Changing a nanobody against a Nocardia acyl carrier protein

The target was an acyl carrier protein from Nocardia.

Target sequence: MTVLTSDSLKEIMQVVAHDPELAFDDNFLDTEFGEYDFDSLAVLELVTRIQKQCNLTIPDDVLEKLATPRDLLDYVSQQVGVSKK

Starting nanobody, numbered sequentially rather than by an antibody scheme: EVQLVESGGGVVQPGGSLRLSCVASRINVRFHIMAWYRQTPGNQRDWLATIYPDGKLEYADSVKGRFTVSRDNAKNTVYLQMNSLRPEDTALYYCRDETYGYWGQGTLVTVSS

Here is the predicted structure of the unmutated complex.
Amino acid sequence: MTVLTSDSLKEIMQVVAHDPELAFDDNFLDTEFGEYDFDSLAVLELVTRIQKQCNLTIPDDVLEKLATPRDLLDYVSQQVGVSKK
Amino acid sequence: EVQLVESGGGVVQPGGSLRLSCVASRINVRFHIMAWYRQTPGNQRDWLATIYPDGKLEYADSVKGRFTVSRDNAKNTVYLQMNSLRPEDTALYYCRDETYGYWGQGTLVTVSS
């Protein structure tokens, strides 16, 4: 509900791509979003959906550095785990 | 590479207790969504319990009140405390890192007279 997993990220990517058959392999975490044909607008839509679903904000300077699913999953999970202040 | 190693399985009588451990390497369990599943032969893996980075816990109805998931961040370990065990709890028990989608190897629990 307020967190992101590998499974839920794949689902959101399928929605953004308008392709429920979009396939993922064992290299998913480290495959750059551009290799899935996600341009900057697709990545922005992906991030926007994640911000809404997880009730968090990803700063623009962080967003620029999120190239892979691992980068995104790590950022989001760390925000949940350390957001006490 | 991420590894999840479960231990603590064994044979126990009905009504007994066991504590399973899942030791993780190359991830920090503090920041990951960690879960326990179990599987009987010929069936899908059944979700049992989840612990979130913020400490929130969720349980399947079939184990609420009997099983408790917990975490020791200093040992990078997730636990499943199983009480009031029944023969139908006999299964291979798996730890999963839900954040990255990695499975452990499993530990066998047998509840039998």

All structures and outcomes described here were predicted by computation, and none was measured in an experiment.

The first step made the changes P53->L/Y100->R/Y102->R in the nanobody, and predicted affinity fell sharply. P53, in CDR2, had rested against target V80. In CDR3, Y100 had lain against target L29, R70 and D74 and hydrogen-bonded to D74, while Y102 had also touched L29. The variant could not be placed reliably on the target. Arginines plausibly suited neither the nonpolar L29 nor the positive R70, but the three effects could not be separated. The starting nanobody remained the working design.

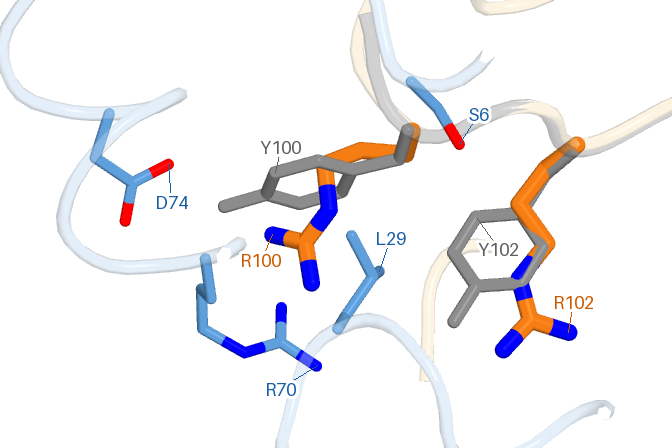
Y100->R and Y102->R are laid onto the earlier pose near target S6, L29, R70 and D74, with old side chains gray, new ones orange and target residues blue. Throughout, dashed lines are the polar contacts of just the one model drawn; the text counts only contacts that most of the models share.

With R30->G/Y52->R/D54->N, the nanobody was predicted to bind more weakly. Its R30, in CDR1, had only grazed target V82, while Y52 and D54 in CDR2 had met target V3 and V80, respectively. Putting a charge beside the hydrophobic V3 may have been costly, though no dependable complex emerged to show this. The changes were dropped.

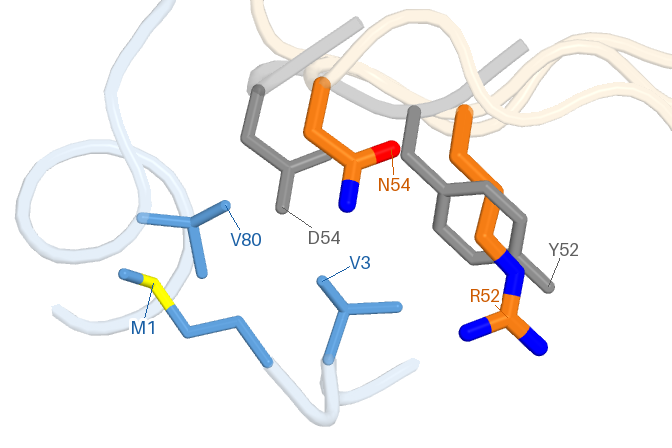
D54->N and Y52->R are shown with target M1, V3 and V80.

Next came Y52->R/E98->D/Y100->T, for which predicted affinity was much lower. This set removed two aromatic rings from the interface. It also shortened binder residue 98 while leaving its negative charge, which had sat near the likewise negative target D7. The binding arrangement became uncertain, and the set was discarded.

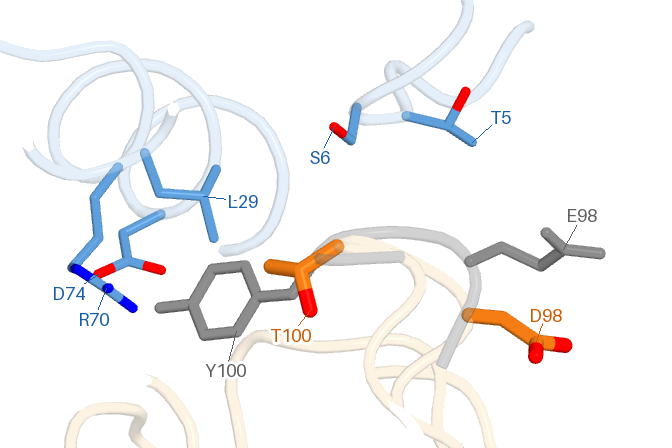
Y100->T and E98->D appear with target T5, S6, L29, R70 and D74.

The single change Y100->Q made predicted affinity fall steeply and was not kept. Replacing this one binder residue was enough to leave the complex without a convincing structure. Glutamine can form hydrogen bonds, so polarity alone seemed insufficient. The site around target L29, R70 and D74 probably favored the particular shape of tyrosine, a flat ring tipped with a hydroxyl.

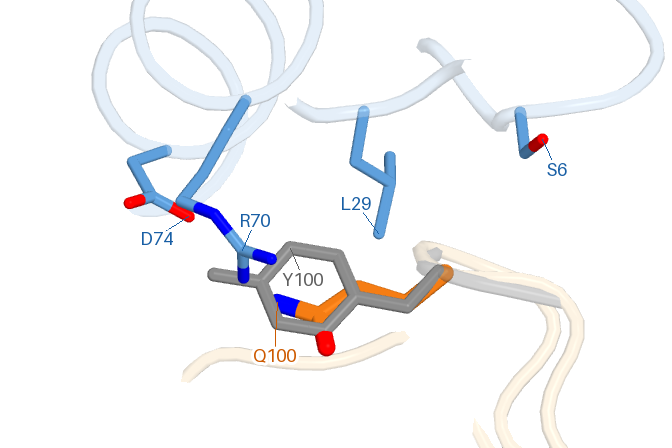
Y100->Q is laid onto the earlier pose beside target S6, L29, R70 and D74.

The variant I33->D/Y100->S/G101->L was predicted to bind far more weakly. Binder I33, in CDR1, had made a hydrophobic contact with target V3, and G101 had brushed target S6. The new contacts could not be assigned with confidence. An acid beside valine or added bulk in CDR3 might have hurt, but losing Y100 could have been enough. The working design stayed as it was.

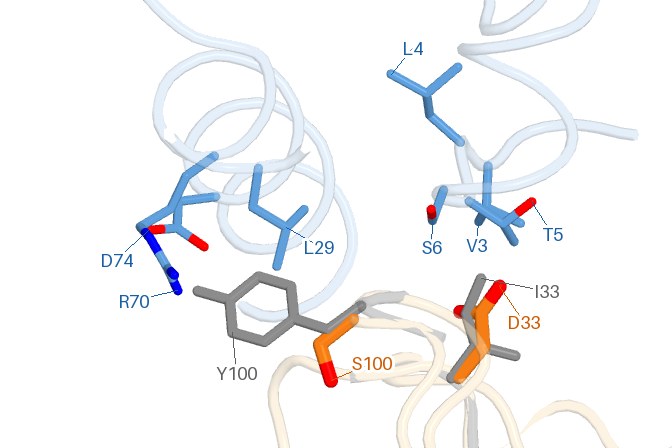
Y100->S and I33->D are overlaid on the earlier pose with target V3, L4, T5, S6, L29, R70 and D74.

After F31->L in CDR1, predicted affinity was about the same. Leucine gave up the ring's contacts with target Q78 and V82 but preserved the hydrogen bond from the binder backbone to target S77. That bond, which needs no particular side chain, may have mattered more than the packing. F31 was retained.

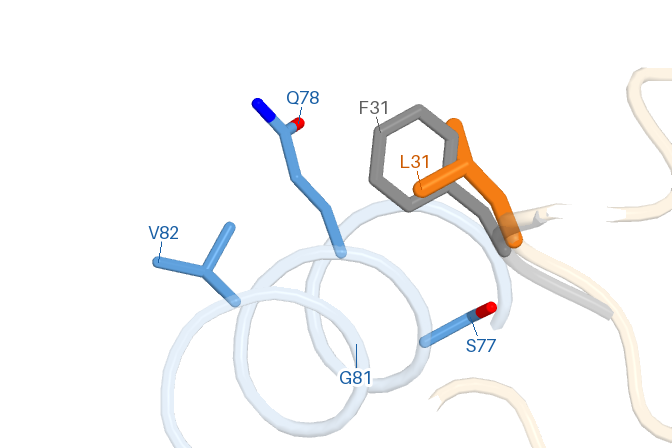
F31->L is shown beside target S77, Q78, G81 and V82.

The following step tried R30->Y/Y52->F/Y100->R, and predicted affinity fell a long way. Binder R30 had been peripheral, and phenylalanine preserved a ring at the position facing target V3. The likeliest cause was therefore the exchange of Y100 for a positive residue near target R70, although no trustworthy placement was available to check. None of the changes was carried forward.

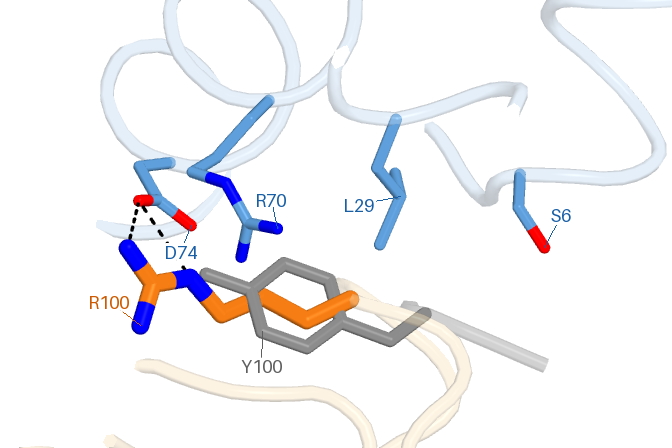
Y100->R is drawn with target S6, L29, R70 and D74.

For D54->L in CDR2, predicted affinity was lower. Leucine might seem a natural partner for target V80, and it touched that residue as aspartate had. Elsewhere, however, binder F31 lost its backbone hydrogen bond to target S77 and its contact with Q78. The bulkier, nonpolar side chain may have shifted how the neighboring loop sat, and it was set aside.

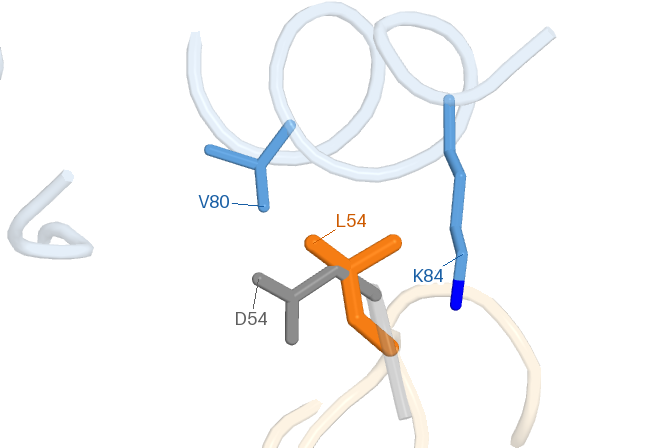
D54->L appears beside target V80 and K84.

With F31->Y/I33->L/Y52->A, predicted affinity rose. Binder Y31 kept the backbone bond to target S77 and the contact with Q78, and lay against G81 in place of V82. L33 still met target V3, which the small A52 scarcely reached, and binder T99 gained a contact with target L73. Removing bulk may have let the loops settle differently, but no single change could be credited. This variant became the working design.

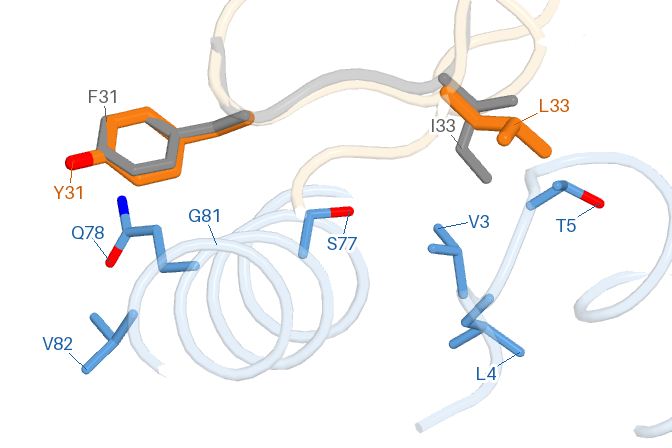
F31->Y and I33->L are shown with target V3, L4, T5, S77, Q78, G81 and V82.

Applied to that design, Y31->R/E98->D/Y100->F gave much lower predicted affinity. In the working design, E98 had shared a backbone hydrogen bond with target S6, and Y100 had hydrogen-bonded to both target R70 and D74. Phenylalanine lacks tyrosine's hydroxyl, which suggested that a ring alone was insufficient. With two accompanying changes and no reliable structure, that reading stayed tentative. The set was dropped.

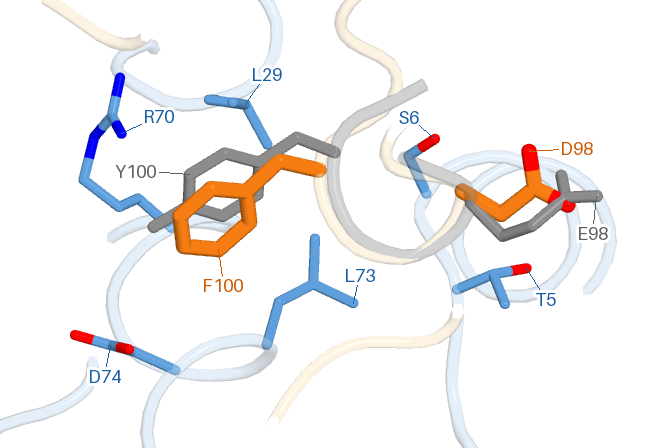
Y100->F and E98->D are drawn with target T5, S6, L29, R70, L73 and D74.

T99->I, in CDR3, left predicted affinity essentially unchanged. Isoleucine touched target V3 instead of L73 and maintained the bond between its backbone and that of target S6. Binder residues 99 and 100 also gained backbone hydrogen bonds to S6. The contacts did not explain why these additions brought no benefit, and T99 stayed.

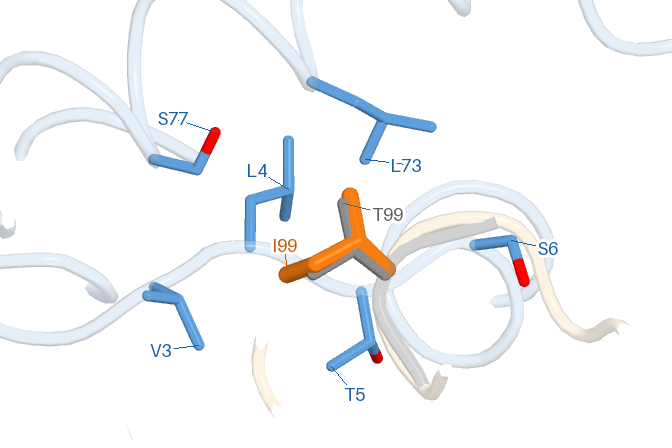
T99->I is shown among target V3, L4, T5, S6, L73 and S77.

The nanobody carrying R96->T/Y100->W/G101->A was predicted to bind much more weakly. Its R96 had formed a salt bridge with target D7, which neutral threonine could not reproduce. Tryptophan, though aromatic, is larger than tyrosine and has no hydroxyl. Either difference, or the loss of the flexible glycine, could have contributed. The variant found no well-defined position on the target and was discarded.

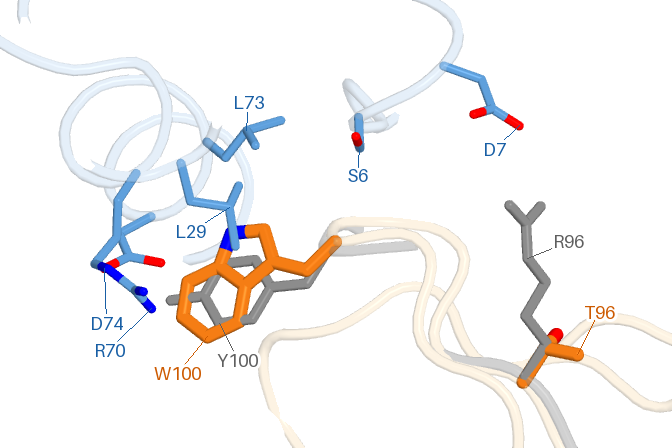
Y100->W and R96->T are laid onto the earlier pose with target S6, D7, L29, R70, L73 and D74.

When D54->N was made alone, predicted affinity was higher. Asparagine stayed against target V80 but gave up aspartate's contact with K84. The backbones of binder Y100 and G101 gained hydrogen bonds to target S6, while binder L33 and T99 eased away from target V3 and L73. Since leucine had also removed the charge and fared poorly, position 54 seemed to prefer a neutral side chain that remained small and polar. N54 entered the working design.

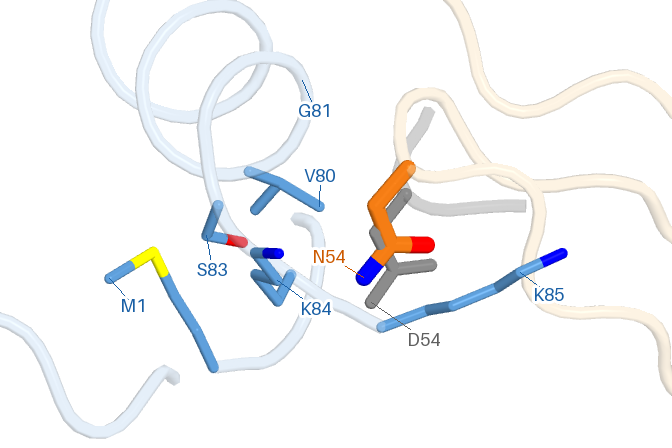
D54->N appears with target M1, V80, G81, S83, K84 and K85.

L33->I restored the original CDR1 residue, and predicted affinity fell sharply. Leucine had only skimmed target V3 and T5, whereas isoleucine sat against V3, so the contacts did not account for the result. Isoleucine branches closer to the backbone and may have fitted the altered loops less well. L33 was kept.

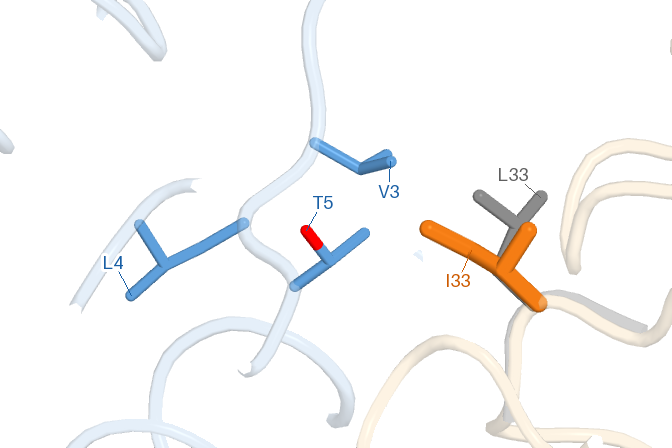
L33->I is shown next to target V3, L4 and T5.

The combination Y31->F/G55->D/Y102->F was predicted to bind more tightly. By this stage binder Y31 had made only glancing contact with target S77 and Q78. F31 recovered the backbone bond to S77 and settled against Q78 and G81. Binder D55 reached target K85, where glycine had lacked a steady partner, and their opposite charges may have helped, though no salt bridge was seen. F102 retained the contact with target L29. The contributions were not isolated, and all three changes joined the working design.

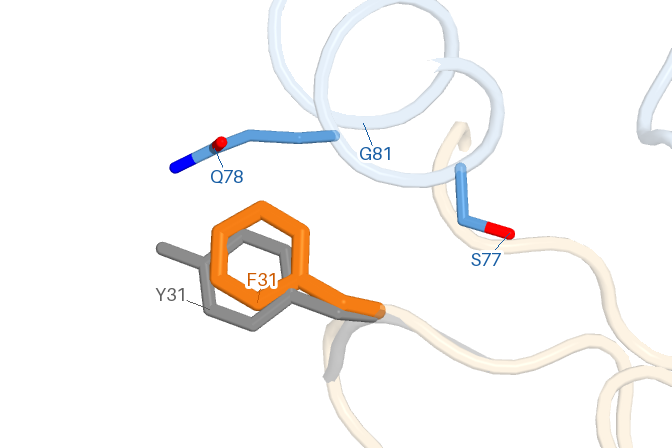
Y31->F is drawn beside target S77, Q78 and G81.

With P53->Q in CDR2, predicted affinity fell. Proline had touched both target V3 and V80. Glutamine kept V80, lost V3 and formed a hydrogen bond to target S77, while binder F31 lost its own bond to that serine. The new bond thus appeared to displace an existing one at the cost of a hydrophobic contact. P53 was retained.

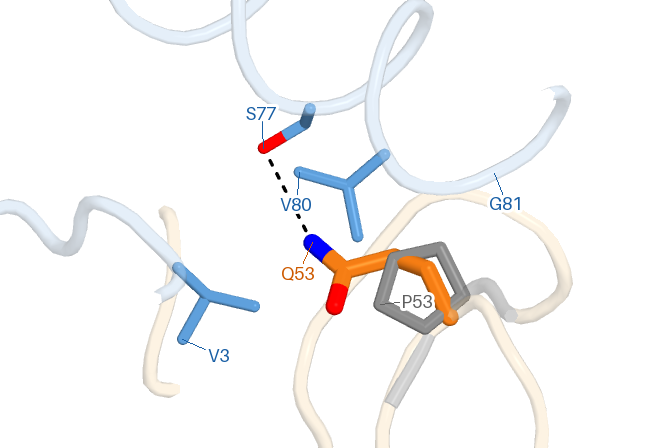
P53->Q is shown with target V3, S77, V80 and G81.

The best design overall carried I33->L/Y52->A/D54->N/G55->D/Y102->F and was predicted to bind far more tightly than the starting nanobody.

Final sequence: EVQLVESGGGVVQPGGSLRLSCVASRINVRFHLMAWYRQTPGNQRDWLATIAPNDKLEYADSVKGRFTVSRDNAKNTVYLQMNSLRPEDTALYYCRDETYGFWGQGTLVTVSS

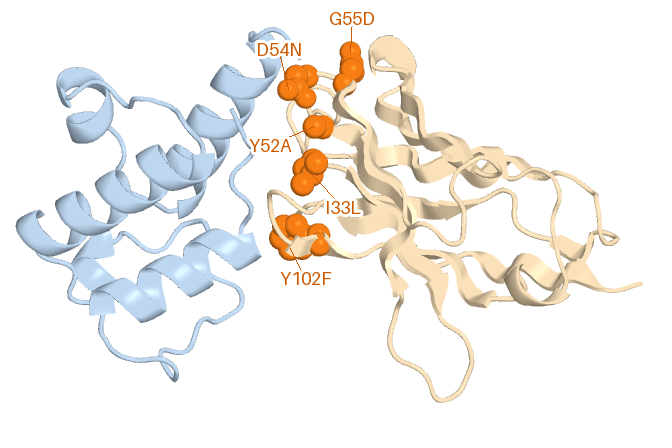
The whole final complex is shown with the target pale blue, the binder pale orange and the side chains that differ from the start as orange spheres.

Against this target, the predictions favored a binder anchored by tyrosine at position 100, lying against target L29, R70, L73 and D74 and hydrogen-bonding to R70 and D74. Around it, the best design had a salt bridge from R96 to target D7, backbone bonds from residues 98 to 101 to target S6, and an aromatic ring at 102 against target L29. Near target S77 to K85, the favored binder residues were proline at 53, asparagine at 54 and a residue at 31 that maintained the backbone bond to S77. Leucine was preferred at 33 in the later design, while alanine at 52, aspartate at 55 and phenylalanine at 102 were supported only as parts of combinations. The predictions argued against leucine at 54, glutamine at 53, a return to isoleucine at 33 and, most consistently, replacing Y100.